# Designing a minibinder for a ferric uptake regulation protein

The target is a ferric uptake regulation protein from Planctomycetota.

Target sequence: MGVGWTYMSSTAPQRLSLTPPAADAISGNEAFEPVCSIFRRFLTKQGLRMTTERAEVLDAVWTMDGVFEIEQLLDRLRESGHRVSRATVYRTIKHLTEAGIIQEVLLDSKTSHYQLVYGRKTQDYMMCIEDDRLIEFHSPELIALRERLCREMGLEAVGHRMLIYAVCGRARKAAGEEA

Starting binder: RRFNFFLFYLEMEDLAEGNEAKREIFDEFMREFSRIQIEFRINRDNGNRDELIREAKEAYDRVMEKADEEGIDDSEFRDLFKKFIDEFLEEIRR

In silico complex, binder last:
């Protein structure tokens, strides 16, 4: 298995996942609030309501595989025949992010990338800088370290972000040199 | 031309407006269905689609049973659940 990640370019190869996300841990059926209920409650707090356009944007987000850019989302909406303004898409993405339904993935400073996080544990990322392959992973060891460090400083962890930059072929080549 | 489950959610909320029994049925269904949708989305390549299909059908049957128990004869309310489940089953079998 190569890498379990999504290319950010339109010509990217198939994404592969190195570690299945905690799919078994997502079976917590008693804790699952419908995503529409979460979003509607957030919008109500802002004095807004769930509209057809917002539902269309949420649906397009729901169908995205992995990490996406807003331009890809706009293309998806256009392909579906929906006429949602660019301004509405950006505003809805902002609201979905603030509601915790999607998360911004910090890859570089030029273009914002997002991922649907509803119903899954937060993932961390590696990037192979030789071909810009993005690899999703989950590390219980990182979680344990985060908790230990925060506890040592009298803090309680509420989150973290990690992006590891790596090269793709050099580790394999180095390992093979001794044979 | 993908069926938009979130627009359907809004339609269902409108039909349940002001009716406690309909709202309870709708809320209970949507909690279970949201789990099924997440499992389908996350486990697309590794999931057992036959199990999800059975669970979705069971969730629909529970809606109909509870609607019968509450004396809900509203055909528009019942037909919307039928449409919802039929569209999901078409999508999951795709």
């Amino acid at each position: 298995m190569g890498v379990g990640w999504t290319y950010m370019s339109s010509t990217a190869p198939q994404r592969l996942s190195l570690t299945p996300p905690a799919a078994d841990a997502i079976s917590g059926n008693e804790a699952f609030e419908p995503v529409c209920s979460i979003f509607r409650r957030f919008l109500t707090k802002q004095g807004l309501r769930m509209t057809t356009e917002r539902a269309e944007v949420l649906d397009a987000v729901w169908t995205m595989d992995g990490v996406f850019e807003i331009e890809q989302l706009l293309d998806r909406l256009r392909e579906s025949g929906h006429r949602v303004s660019r301004a509405t898409v950006y505003r809805t993405i902002k609201h979905l992010t603030e509601a915790g339904i999607i998360q911004e993935v910090l890859l570089d400073s030029k273009t914002s990338h997002y991922q649907l996080v509803y119903g899954r544990k937060t993932q961390d990322y590696m990037m192979c800088i030789e071909d810009d392959r993005l690899i999703e992973f989950h590390s219980p060891e990182l979680i344990a370290l985060r908790e230990r460090l925060c506890r040592e400083m009298g803090l309680e962890a509420v989150g973290h972000r990690m992006l590891i930059y790596a090269v793709c072929g050099r580790a394999r080549k180095a390992a093979g040199e001794e044979a | 031309r993908r069926f938009n489950f979130f627009l359907f959610y809004l339609e269902m909320e409108d039909l349940a407006e002001g009716n406690e029994a309909k709202r309870e049925i709708f809320d209970e269904f949507m909690r279970e269905f949201s789990r099924i949708q997440i499992e389908f989305r996350i486990n697309r390549d590794n999931g057992n689609r036959d199990e999800l299909i059975r669970e979705a059908k069971e969730a629909y049957d529970r809606v109909m049973e509870k609607a019968d128990e509450e004396g809900i004869d509203d055909s528009e309310f019942r037909d919307l659940f039928k449409k919802f489940i039929d569209e999901f089953l078409e999508e999951i079998r795709r």

Every structure and binding outcome here is computed, and nothing is measured.

## Round 1: R31L and S34L

In the binder's second helix, R31 grazes the target's F32 and P34, and S34 rests on that proline. Imagine leucine at both positions: how would affinity compare with the starting design?

It is predicted to be much lower, so the starting design stays. The variant finds no reliable placement, and neither swap can be singled out.

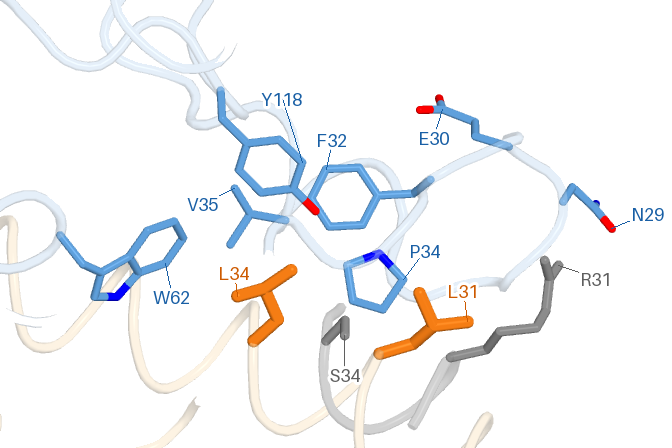
R31L and S34L near target F32, P34 and W62, with old side chains gray, new ones orange and target residues blue. Only one of the repeated predictions is pictured each time, with dashes for its possible hydrogen bonds; the discussion ignores those that don't recur across predictions.

## Round 2: F5K and R35V

The binder's F5, in the first helix, brushes target D59, while R35, in the second, brushes target N29 and F32. What are F5K and R35V likely to do to binding?

They are predicted to diminish it greatly, leaving the binding position uncertain. Such light contacts do not explain the loss.

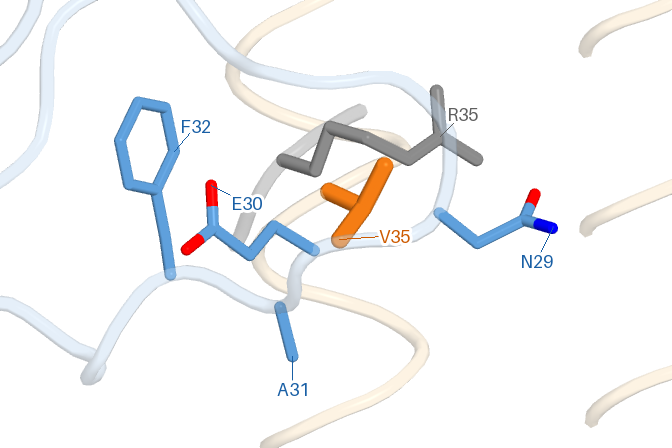
R35V beside target N29, E30, A31 and F32.

## Round 3: R2Y and F6V

The binder's loop residue R2 forms a salt bridge with target D59 and touches T63. Binder F6 nestles among target V35, C36, L58, D59 and W62. Is the R2Y, F6V variant a weaker or stronger partner?

Much weaker, the prediction suggests, with no dependable pose. Tyrosine cannot supply the charge, and valine probably underfills a largely hydrophobic pocket.

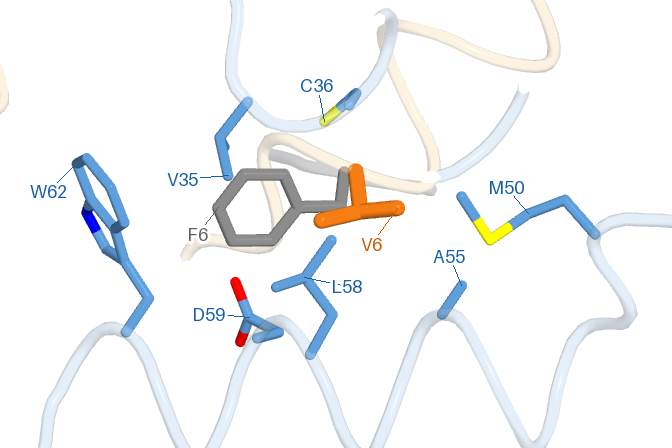
F6V among target V35, C36, L58, D59 and W62.

## Round 4: E13L and M30F

Binder E13, in the first helix, forms a salt bridge with target R40, and M30, in the second, skims target P34. Do E13L and M30F improve on the best design so far?

No, predicted affinity is poorer, and the placement is doubtful. Losing the charge pair is a plausible cause, though the bulkier phenylalanine may contribute.

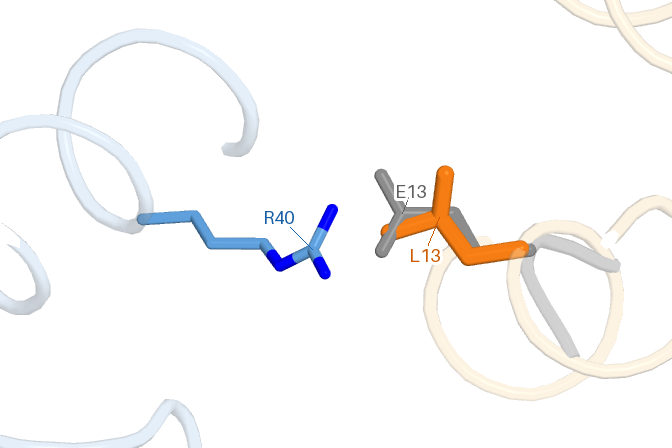
E13L next to target R40.

## Round 5: N4R and Y9L

The binder's loop residue N4 lies against target D59. Its Y9 covers target C36 and hydrogen-bonds to S37. Do N4R and Y9L push affinity up or down?

Far down, as modelled, with no settled pose. Arginine may fit poorly despite the nearby acid, or leucine may cover less surface than the ring. The starting design remains the best so far.

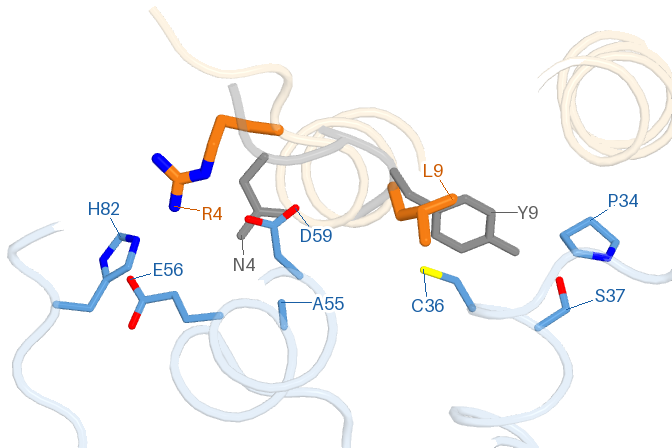
N4R and Y9L, laid onto the earlier design's pose, near target C36, S37 and D59.

## Round 6: F5P, A21E and R31L

Binder F5 grazes target D59, A21 has no lasting contact, and R31 grazes target F32 and P34. With proline, glutamate and leucine in their respective places, how would affinity compare?

It is predicted to be higher, and all three swaps carry forward. P5 still brushes D59, E21 makes no steady contact, and L31 adds a light touch on target E33. Binder L10 also gains target T51. Proline may suit the start of the first helix, but the credit cannot be divided.

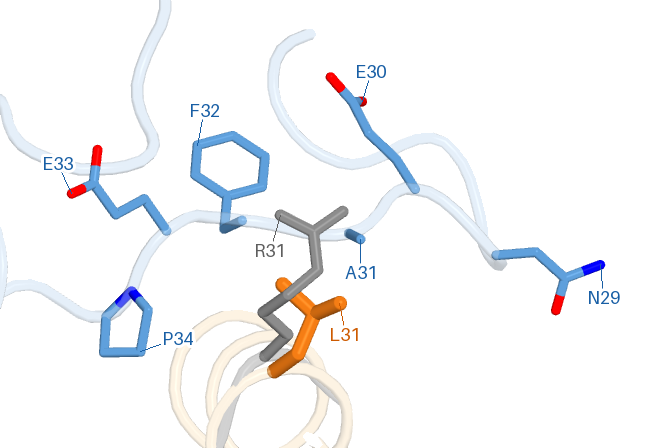
R31L beside target F32, E33 and P34.

## Round 7: L10H and S34M

Binder L10 sits against target M50, T51 and T52, and S34 against target F32 and P34. What are L10H and S34M likely to do?

Predicted binding falls sharply, and no trustworthy pose emerges. A polar ring may suit the M50 patch poorly, although the methionine swap could also matter.

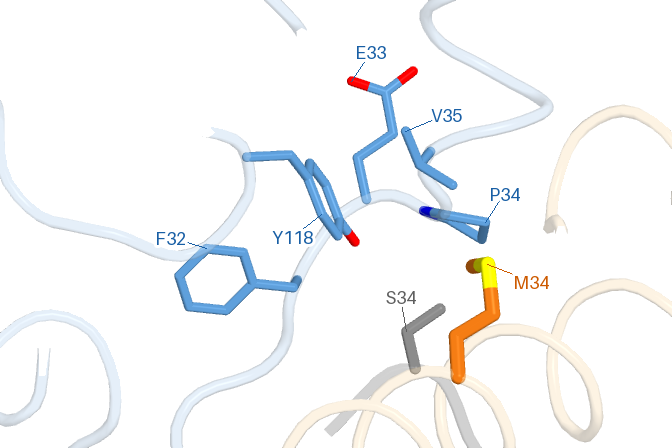
S34M, laid onto the earlier design's pose, near target F32, P34 and Y118.

## Round 8: F6N and R44D

Binder F6 fills its pocket, now including target A55, and the loop residue R44 pairs with target D65. Does the F6N, R44D variant make a weaker or stronger partner?

A far weaker one is predicted, its placement unresolved. Asparagine brings a small polar group to a greasy pocket, and aspartate would face a like charge. Either could be costly.

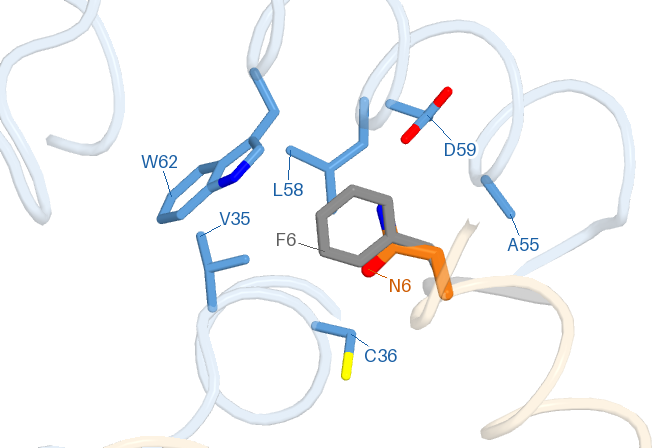
F6N among target V35, C36, A55, L58 and W62.

## Round 9: L7I and F40H

In the binder's first helix, L7 touches target T52 and A55. Its F40, in the second, has no steady target contact. Do L7I and F40H give better affinity than the best design so far?

Yes, predicted affinity is better, and both are kept. I7 touches the same residues, and H40 remains uninvolved. Isoleucine may fit more snugly, but the contacts do not explain the gain.

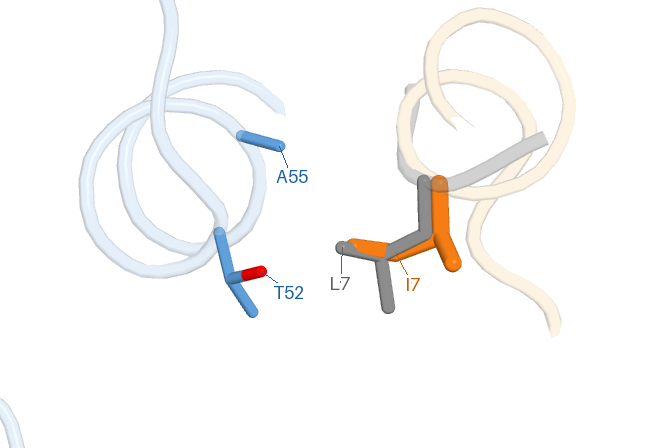
L7I against target T52 and A55.

## Round 10: E13A and I38A

Binder E13 pairs with target R40, while I38, in the second helix, leans on target Y118 and G119. Which way does affinity move when both become alanine?

Steeply down in the prediction, with no clear docking position. The likely cost is a lost salt bridge, lost hydrophobic packing, or both.

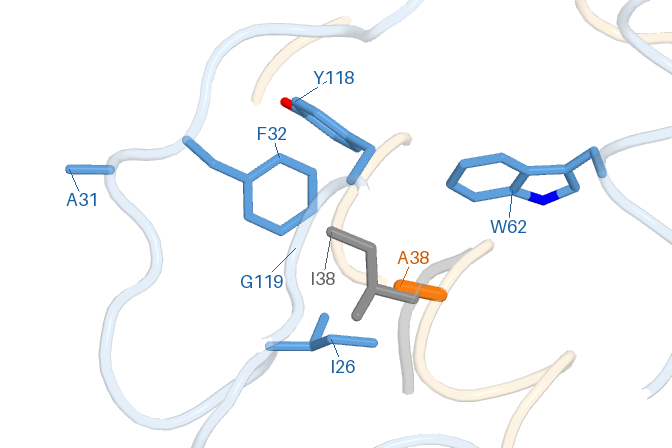
I38A near target F32, W62, Y118 and G119.

## Round 11: L31K and L89I

Binder L31 skims target F32, E33 and P34, and L89, in the fourth helix, makes no steady contact. Picture L31K with L89I: how would affinity compare?

It is predicted to be roughly unchanged, and neither is kept. K31 still brushes F32 and P34, and I89 stays out of contact. Position 31 seems tolerant here, perhaps because it touches so lightly.

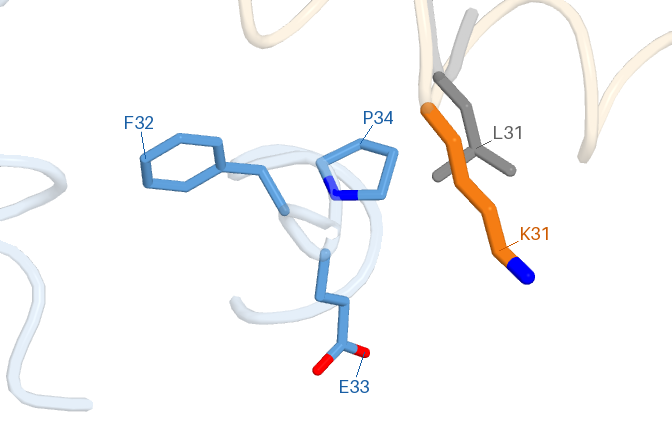
L31K beside target F32, E33 and P34.

## Round 12: I42S and N48K

Binder I42, late in the second helix, grazes target G119 and R120. Its N48, in the third, has no lasting contact. What should I42S and N48K do to binding?

They are predicted to enhance it, and both carry forward. Neither new residue holds a target contact. Polar side chains may suit these positions, but no new interaction accounts for the improvement.

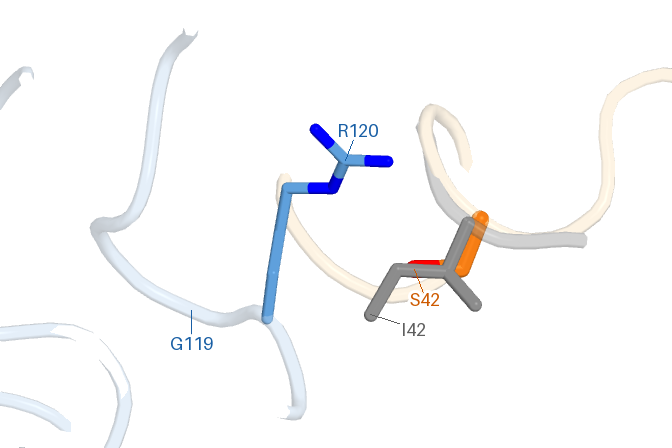
I42S near target G119 and R120.

## Round 13: R2L, F6Y and L10Q

Binder R2 pairs with target D59, F6 occupies the pocket by target W62, and L10 meets target M50 and T51. Is the R2L, F6Y, L10Q variant weaker or stronger?

Much weaker, by prediction, and it cannot be placed reliably. A charge disappears while polar groups enter hydrophobic sites, so the tyrosine's hydroxyl is only one possible cause.

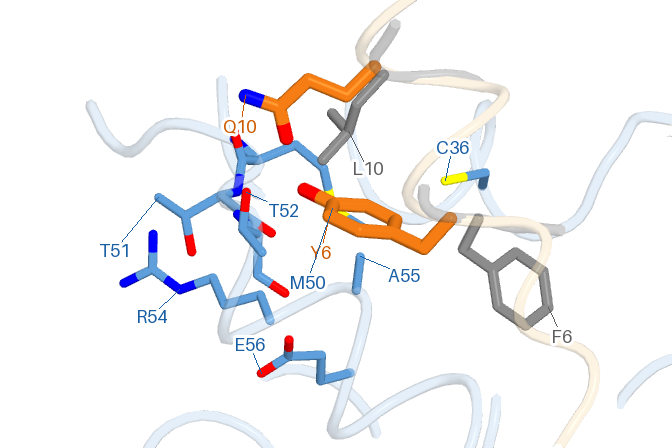
F6Y and L10Q, laid onto the earlier design's pose, near target C36, M50, T51 and A55.

## Round 14: F3M and L10F

The binder's loop residue F3 brushes target D59, and L10 lies on target M50 and T51. Do F3M and L10F beat the best design so far?

No, computed affinity is far poorer. M3 has no steady contact, F10 keeps M50 but loses T51, and binder L31 slips off target A31. The rigid ring may fit less well than leucine, though F3M could share the blame.

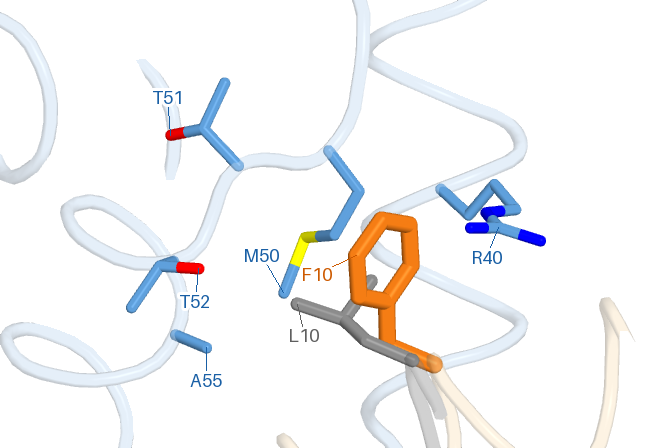
L10F beside target M50, T51 and T52.

## Round 15: Y9V, M30V and R44H

Binder Y9 covers target C36 and S37, hydrogen-bonding to the serine. Binder M30 rests on target P34, and R44 pairs with target D65. Do Y9V, M30V and R44H send affinity up or down?

Far down, the prediction says. V9 retains only C36, V30 keeps P34, and H44 loses the salt bridge. Binder L31 shifts from target A31 to F32 and P34, and binder Q37 leaves target W62. Shorter side chains probably leave the interface less well supported.

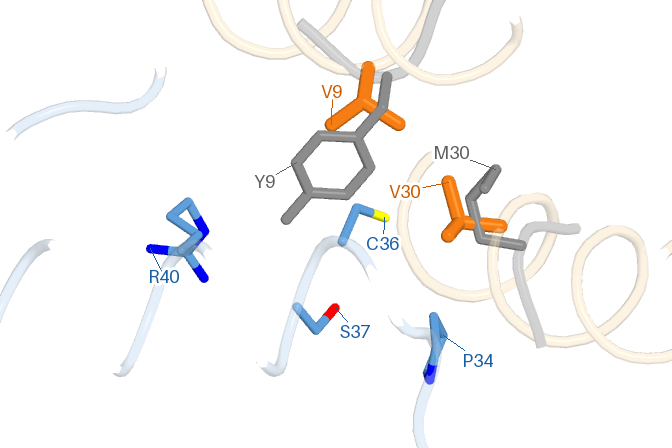
Y9V and M30V near target P34, C36 and S37.

## Round 16: L10F and R41A

Binder L10 contacts target M50 and T51. Binder R41, in the second helix, lies on target W62 and L116 and hydrogen-bonds to the Y118 backbone, close to the like-charged R120. How would affinity compare after L10F and R41A?

It is predicted to be much lower, with an uncertain pose. Alanine removes any repulsion but also the packing and hydrogen bond. L10F appears in another large loss, however, so R41A's share is unknown.

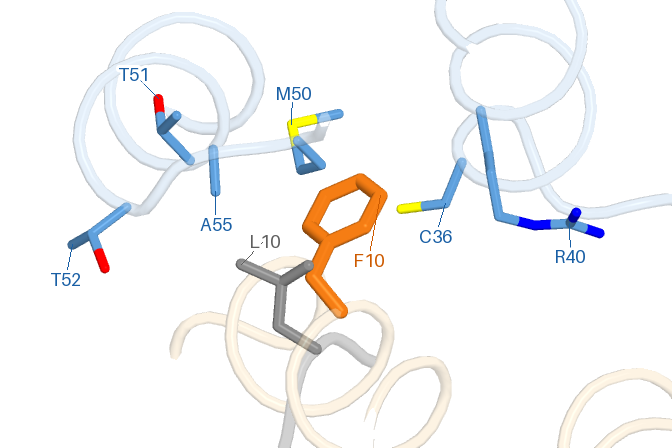
L10F near target C36, M50, T51 and T52.

## Round 17: S34L and A67L

Binder S34 lightly touches target F32, E33, P34 and Y118, while A67, in the third helix, has no steady contact. What are S34L and A67L likely to do?

They are predicted to enhance binding, and both are kept. L34 settles against target P34 and W62, plausibly adding hydrophobic packing, while L67 makes no steady contact. Binder D27 gains target P34 and a hydrogen bond to S37, which binder Y9 gives up. Binder L10 gains target T52, while binder Q37 and I38 lose packing on target W62 and F32, respectively.

Leucines at 31 and 34 fared badly in round 1, so their value apparently depends on the rest of the binder.

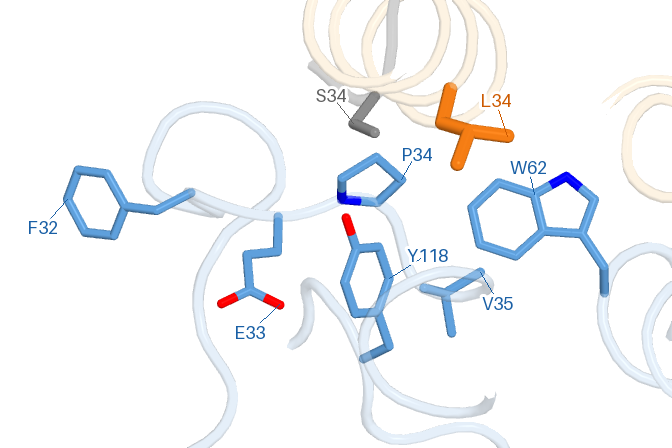
S34L among target F32, P34, W62 and Y118.

## What the target asks of a binder

The best design overall comes from round 17 and carries F5P, L7I, A21E, R31L, S34L, F40H, I42S, N48K and A67L. It is predicted to bind far better than the start, with a confidently modelled interface.

Final binder: RRFNPFIFYLEMEDLAEGNEEKREIFDEFMLEFLRIQIEHRSNRDNGKRDELIREAKEAYDRVMEKLDEEGIDDSEFRDLFKKFIDEFLEEIRR

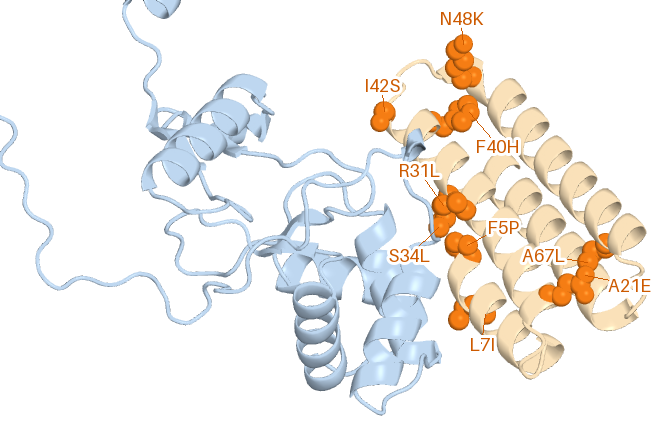
The final complex, with the target pale blue, the binder pale orange and changed side chains as orange spheres.

Because the swaps come in groups, each preference is an inference. On the binder's first helix, the predictions favor phenylalanine at 6 for the pocket around target V35, L58 and W62, isoleucine at 7 against T52, and leucine at 10 against M50. They also favor tyrosine at 9 over target C36 and S37, and glutamate at 13 opposite R40.

On the second helix, they favor hydrophobic M30, L34 and I38 along target P34, W62 and Y118, with arginines at 35 and 41 hydrogen-bonding to the target's backbone. Position 31 appears more forgiving, and 40 and 42 accept polar residues.

The predictions argue against shrinking positions 6, 9 or 38, putting polar groups at 6 or 10, placing a ring at 10, or removing the charges at 2, 13, 41 and 44.